The target is the toxin CcdB from Alphaproteobacteria, possibly a single domain of the protein, and the binder is a 78-residue helical minibinder.

Target sequence: MAQFDVHRNLSGDERVPFLLDVQSPVLSSLKTRVVIPVVPLSEYPVPMSRINPVVEIAGVAYVLATTELAGAPATLLGEIVASLSDKRHDIVNAIDFLHQGY

Starting binder: DDADLSDEDKKVLERFVGLLKNHYKRFGVKMKSEATIRRIARKALAEYKERMEGVKDKEDRRLALIFLAHIFFAAYAN

Predicted starting complex, target first:
């Protein structure tokens, strides 16, 4: 499991098909992973461009719900369906922007 | 006790306090007392210090600080 892997969400919440694992490598031994919910664009009609990046997974548009970033038990992270490591800087910038106390 | 912290540790503690307070505001959760928030922040600081030993990459350090605030908020605030 690598940082910026997209996992199937095993929580049973059908509105959130995937979880993006953003856990820092230096915290990887913790049982809790920090994740961002990945939701269909159709369920998130007003993404804020800097905070809520829009990404494509298997040809379908999704929104990274950065404002809902949270710790989750690693047991909720299912099969890896994509990697967003090529969007690392956009994702990290969104996280930073959210936490700068604007 | 905050009086025993190095200047660097005091700066990190205040970052955790600020992040925790912002988390309560953002999610609309009733804010805990200052003393409780500082207690949570000290736990996060202790974990941060242990994890950051030998870590020089600025992005890794920044993300770890932010993420520990979320992890400890989840453990003690809800």
């Amino acid at each position: 499991m690598a940082q910026f892997d997209v996992h199937r969400n095993l929580s049973g919440d059908e509105r959130v098909p995937f979880l993006l694992d953003v856990q820092s490598p230096v915290l990887s031994s913790l049982k809790t992973r920090v994740v961002i919910p990945v939701v269909p664009l159709s369920e998130y009609p007003v993404p804020m461009s800097r905070i809520n990046p829009v990404v494509e997974i298997a040809g379908v548009a999704y929104v990274l719900a950065t404002t809902e970033l949270a710790g989750a038990p690693a047991t909720l992270l299912g099969e890896i369906v994509a990697s967003l490591s090529d969007k690392r800087h956009d994702i990290v910038n969104a996280i930073d922007f959210l936490h700068q106390g604007y | 006790d905050d009086a025993d912290l190095s200047d660097e540790d005091k700066k990190v503690l205040e970052r955790f306090v600020g992040l925790l307070k912002n988390h309560y505001k953002r999610f609309g959760v009733k804010m805990k007392s200052e003393a409780t928030i500082r207690r949570i922040a000290r736990k996060a600081l202790a974990e941060y210090k242990e994890r950051m030993e030998g870590v020089k990459d600025k992005e890794d350090r920044r993300l770890a600080l932010i993420f520990l605030a979320h992890i400890f908020f989840a453990a003690y605030a809800n």

The site on the target combines a loop running from Val22 to Leu30, strand residues such as Thr32 and Val34, and a helix bearing Val92, Ile95, Asp96, Leu98 and His99, followed by the tail of the chain. Nothing is measured in a lab: the structures and effects are all computed predictions. Each mutant is compared with the parent sequence, meaning the best design so far.

## Mutant 1: N22Q, F27L, D60Y, H70R

Binder His70, in helix 3, rests on target Leu69 and hydrogen bonds to His99. Binder Phe27 grazes target residues 67 to 69, while Asn22 and Asp60 make no lasting contact. The predicted effect is negative, and the mutant has no reliable placement on the target. Losing the histidine's bond may matter, but the four substitutions cannot be separated.

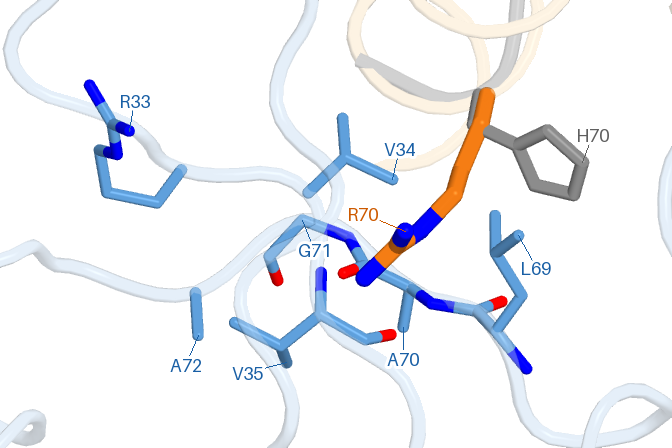
H70R laid onto the parent's pose near target Leu69 and Ala70, with the old side chain gray, the new one orange and target residues blue. Throughout, dashed lines are the polar contacts of just the one model drawn; only those that persist from model to model count as bonds in the text.

## Mutant 2: V55T, L63N, L68G

In helix 3, binder Leu63 and Leu68 lie against target Val92 and Leu27, respectively; the binder's loop residue Val55 just brushes target Val26. These substitutions are expected to reduce affinity. No dependable pose emerges, plausibly because two hydrophobic contacts are stripped away and glycine loosens the helix.

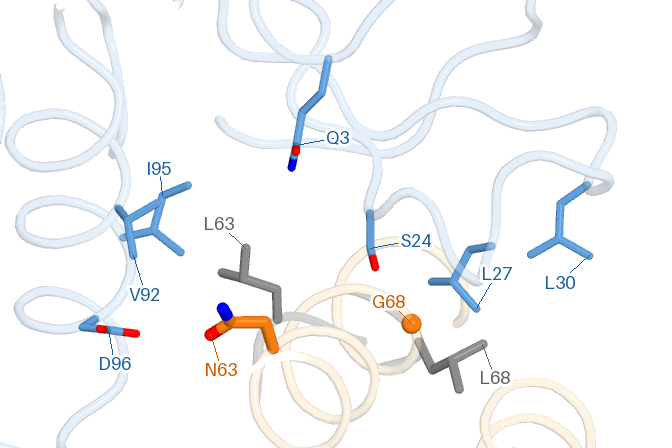
L63N and L68G laid onto the parent's pose near target Val92 and Leu27.

## Mutant 3: R26F, R51Y, E59N

Binder Arg26 leans on target Leu98 and bonds to its backbone. Binder Arg51 covers target Leu27 and Leu30 and bonds to Ser29, while binder Glu59 touches target Val92. The predicted effect is negative, with the docking left uncertain. Aromatic rings probably cannot reproduce arginine's pairing of a flexible stem with a hydrogen-bonding tip.

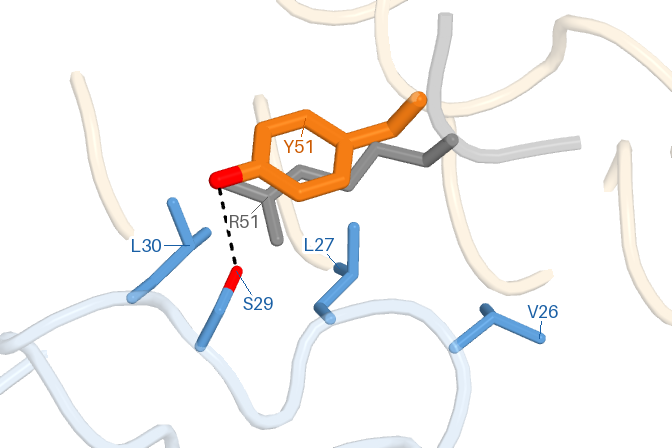
R51Y beside target Leu27, Ser29 and Leu30.

## Mutant 4: R26K, E59R, D60G, F67D

Binder Phe67 sits among target Val22, Gln23, Ser24, Val34 and Ile95. Binder Arg26 and Glu59 meet target Leu98 and Val92, and Asp60 has no steady partner. Affinity is expected to fall, and the pose is unresolved. Burying aspartate's charge in a largely nonpolar pocket is one likely cost.

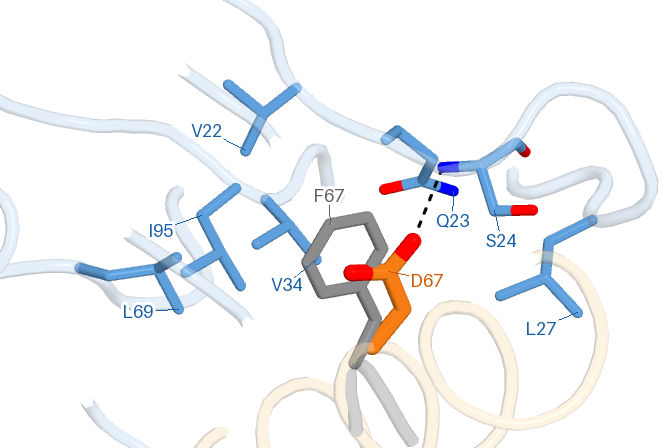
F67D among target Val22, Ser24, Val34 and Ile95.

## Mutant 5: V55S

Binder Val55, in the loop before helix 3, makes only glancing contact with target Val26. The predicted effect of serine here is negative, and no trustworthy pose results. So faint a contact does not explain the loss; the valine may support the binder's own fold.

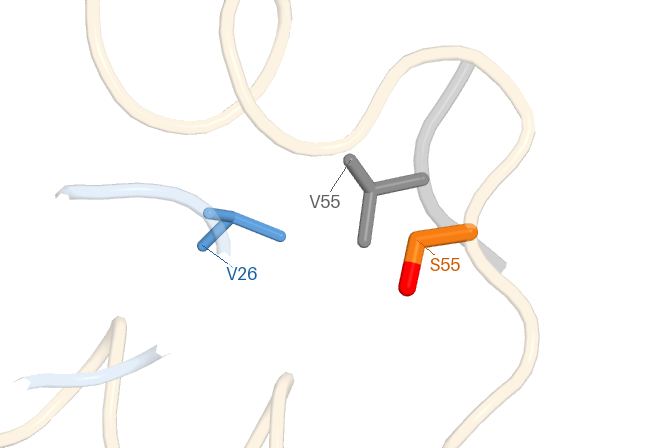
V55S near target Val26.

## Mutant 6: G18A

Binder Gly18, in helix 1, has no consistent contact with the target. Alanine is expected to enhance affinity greatly, and this mutant becomes the parent sequence.

The new methyl group rests on target Tyr102. Binder Asn22 gains a hydrogen bond to that tyrosine, and binder Arg62 gains bonds to the backbone of target His99 and Tyr102. Alanine probably steadies helix 1 while giving the target's tail a surface to settle on.

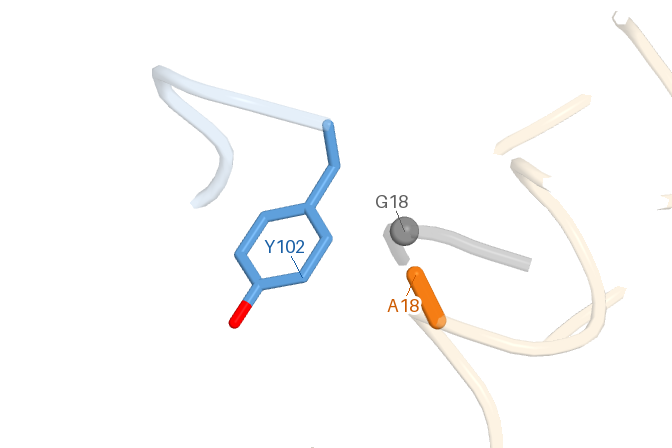
G18A beside target Tyr102.

## Mutant 7: A18I, R62S, F67L

Binder Ala18 touches target Tyr102, and binder Phe67 fills the pocket by target Val22 and Val34. Binder Arg62 forms a salt bridge with target Asp96 alongside its backbone bonds. The predicted effect is strongly negative.

Ile18 hardly reaches the tyrosine, and binder Leu19 and Asn22 lose it too. Ser62 bonds only to target Asp96, and Leu67 trades target Ile95 for Leu27. A new salt bridge from binder Asp60 to target Arg88 does not compensate. Release of the target's tail seems the likeliest cause.

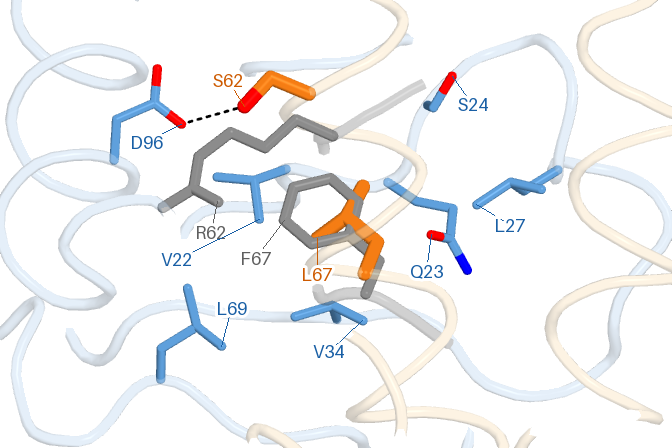
F67L and R62S with target Val22, Leu27, Val34 and Asp96.

## Mutant 8: L19V

In the parent sequence, binder Leu19 lies against target Tyr102. Valine is expected to reduce affinity sharply, leaving no credible pose. Being shorter and less comfortable in a helix, it may fail to support the tyrosine.

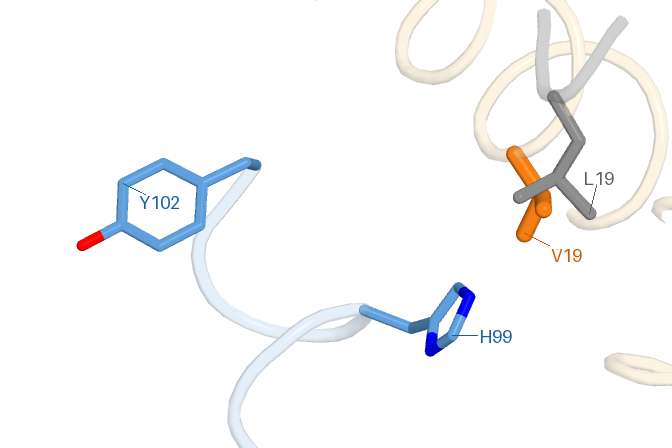
L19V near target His99 and Tyr102.

## Mutant 9: N22M

Binder Asn22 both touches and hydrogen bonds to target Tyr102. The predicted effect of methionine is positive, so it is carried forward.

Met22 keeps the tyrosine contact without the bond. Binder Ile66 picks up target Ile95, while binder Arg26 loses a bond to the backbone of target Thr67. A nonpolar surface appears to suit the tyrosine ring better than an amide does.

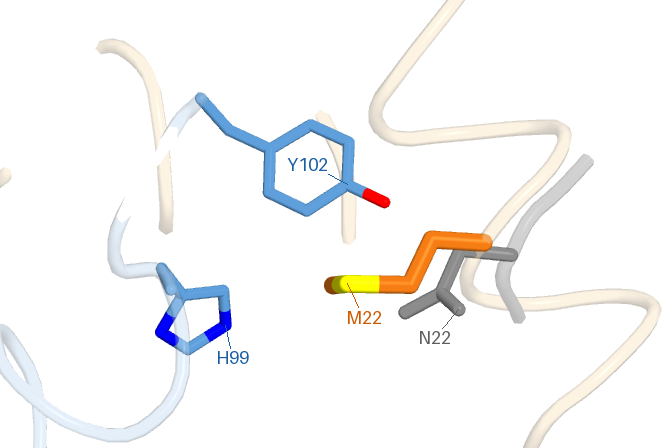
N22M near target His99 and Tyr102.

## Mutant 10: M22K, E59A, R62K

Binder Met22 contacts target Tyr102, and binder Glu59 now pairs with target Arg88 as well as touching Val92. Binder Arg62 links target Asp96 to the backbone of His99 and Tyr102. A large drop in affinity is expected, and the placement becomes unreliable. Lysine keeps the charge at 62 but probably cannot span as many partners, and the other two substitutions may add to the loss.

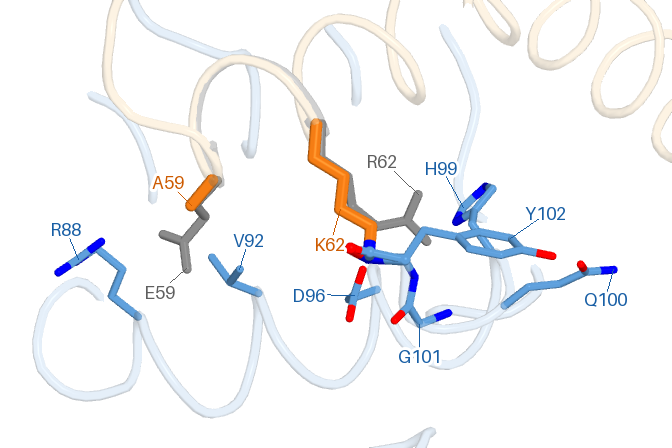
R62K and E59A with target Arg88, Asp96, His99 and Tyr102.

## Mutant 11: A35K, R39K, L63M, F67Q

Binder Ala35 and Arg39, in helix 2, do not engage the target. Binder Leu63 meets target Val92, and binder Phe67 occupies the pocket by target Val22, Ser24 and Ile95. The set is expected to enhance affinity, and all four substitutions enter the parent sequence.

Gln67 hydrogen bonds to the backbone of target Val22 and Ser24 and to the serine's side chain, while still touching Val34. Met63 spreads across target Val92, Ile95 and Asp96. Binder Ile71 gains target Leu30, binder Ile66 loses Ile95, and neither new lysine makes contact. Glutamine may satisfy the pocket's polar edge while methionine covers its greasy side, though neither is tested alone.

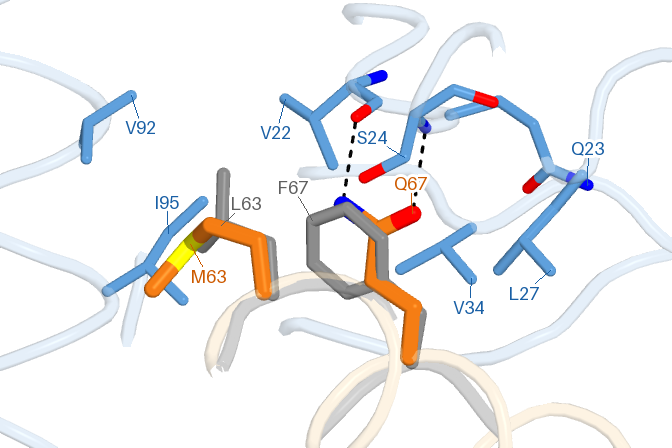
F67Q and L63M with target Val22, Ser24, Val92 and Ile95.

## Mutant 12: R26T, R62K, L68F

Binder Arg26 and Leu68 rest on target Leu98 and Leu27, and binder Arg62 holds target Asp96 and the nearby backbone. The predicted effect is heavily negative, with no convincing pose. Lysine at 62 again accompanies a loss, although a shortened residue 26 or a crowded residue 68 could also be responsible.

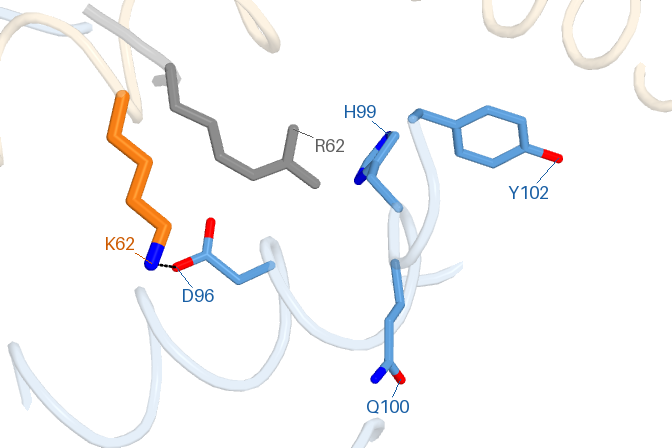
R62K near target Asp96, His99 and Tyr102.

## Mutant 13: M22A, E47D, I66Y

Binder Met22 and Ile66 contact target Tyr102 and His99, respectively, and binder Glu47 skims target Leu30. This combination is expected to reduce affinity substantially.

Ala22 still meets the tyrosine, and Asp47 makes no contact. Tyr66 reaches target Ile95, Asp96 and His99 and bonds to Asp96. However, binder Arg62 loses its bonds to the backbone of target His99 and Tyr102, and binder Arg51 loses one to target Val26. The bulky ring may displace Arg62, costing more than its own contacts return.

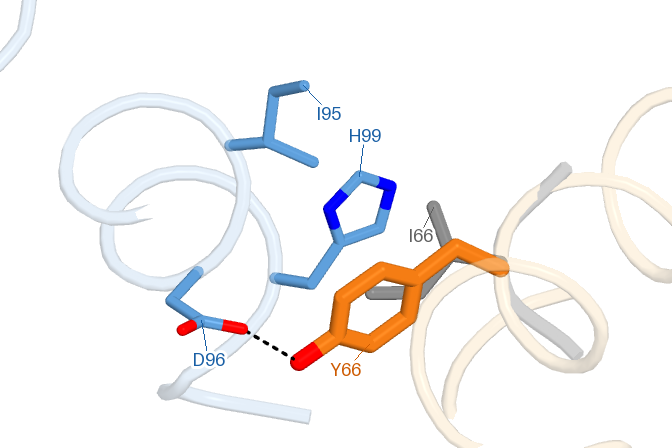
I66Y with target Ile95, Asp96 and His99.

## Mutant 14: M22A, F27L, M52L

Binder Met22 lies on target Tyr102, binder Phe27 grazes target Leu69 and Ala70, and binder Met52 touches target Val26. Here the predicted effect is positive, and the mutant replaces the parent sequence.

Ala22 retains the tyrosine, and binder Leu19 adds target His99. Neither new leucine holds a target contact, and binder Arg62 lies less closely on target Asp96 while keeping its salt bridge. The contacts do not clearly explain the gain. Since M22A is tolerated here, the previous mutant's loss more likely comes from I66Y or E47D.

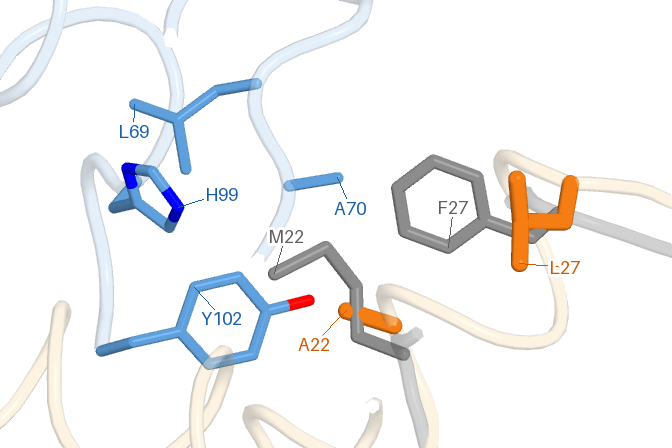
M22A and F27L near target Leu69, Ala70, His99 and Tyr102.

## Mutant 15: A3E

Binder Ala3 lies in the opening loop, away from the target. The predicted effect is neutral, and the parent sequence stays. Glu3 makes no contact either, which probably explains the indifference.

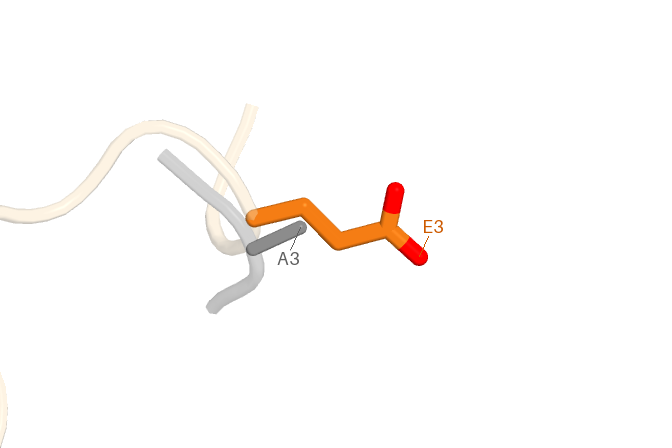
A3E, with no target residue close enough to draw.

## Mutant 16: R15N, R62H, I66L, L68V

Binder Arg15 and Arg62 both bond to the backbone of target Tyr102, and Arg62 also holds target Asp96 and His99. Binder Ile66 and Leu68 contact target His99 and Leu27. Affinity is expected to drop steeply, and no pose can be trusted. Shortening both arginines plausibly frees the target's tail, though the other substitutions may contribute.

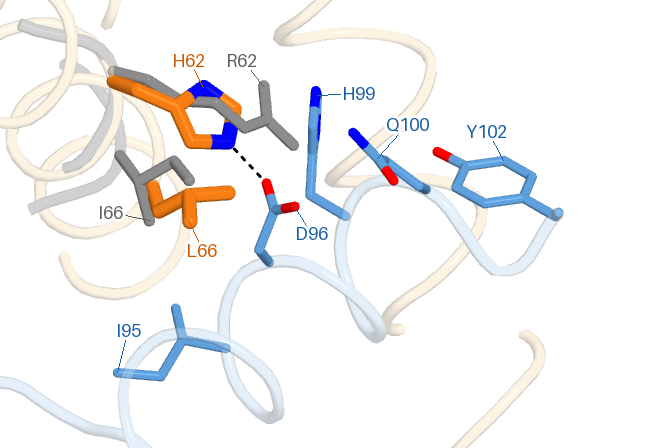
R62H and I66L near target Asp96, His99 and Tyr102.

## Mutant 17: R15H

Binder Arg15 reaches from helix 1 to the backbone of target Tyr102. With histidine, the predicted effect is negative, and the parent sequence is retained. His15 has no steady contact, presumably because it is too short, and closer packing of binder Arg62 on target Asp96 does not make up the difference.

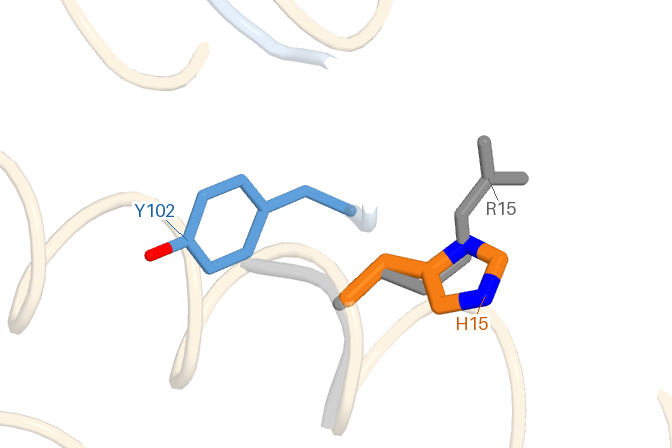
R15H near target Tyr102.

## The final design and what the target favors

The best design is mutant 14, which differs from the start by G18A, N22A, F27L, A35K, R39K, M52L, L63M and F67Q. Its interface is modelled with confidence, and its predicted binding is far better than the starting binder's.

Final binder: DDADLSDEDKKVLERFVALLKAHYKRLGVKMKSEKTIRKIARKALAEYKERLEGVKDKEDRRMALIQLAHIFFAAYAN

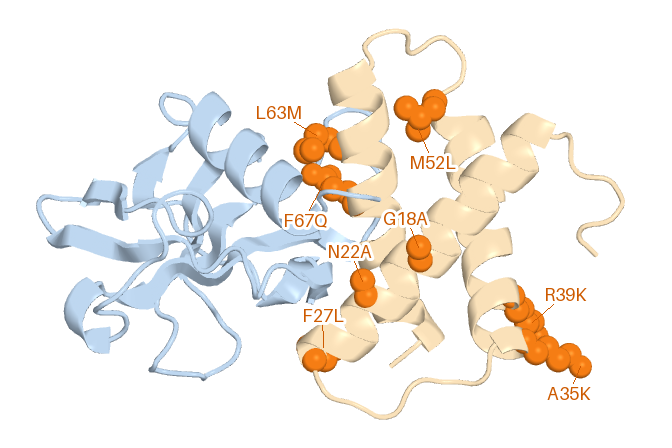
The final complex, with the target pale blue, the binder pale orange and side chains that differ from the start as orange spheres.

The predictions favor a binder that cradles the target's tail. Target Tyr102 is best served by nonpolar residues in binder helix 1: alanine at 18, leucine at 19, and alanine or methionine at 22. Arginines at binder positions 15 and 62 hold its backbone, with Arg62 also pairing with target Asp96.

In helix 3, the favored design sets methionine at 63 against target Val92 and Ile95, and glutamine at 67 against the backbone of target Val22 and Ser24. Binder Ile66 and His70 flank target His99, while binder Leu68, Ile71 and the stem of Arg51 cover the patch around target Leu27 and Leu30. Binder Arg26 rests on target Leu98.

Single substitutions argue against glycine at binder position 18, valine at 19, histidine at 15 and, on the starting binder, serine at 55. With less certainty, since they appear only in combinations, the predictions also disfavor replacing Arg62, enlarging residues 18 or 66, placing a charge at 67, and exchanging Leu68.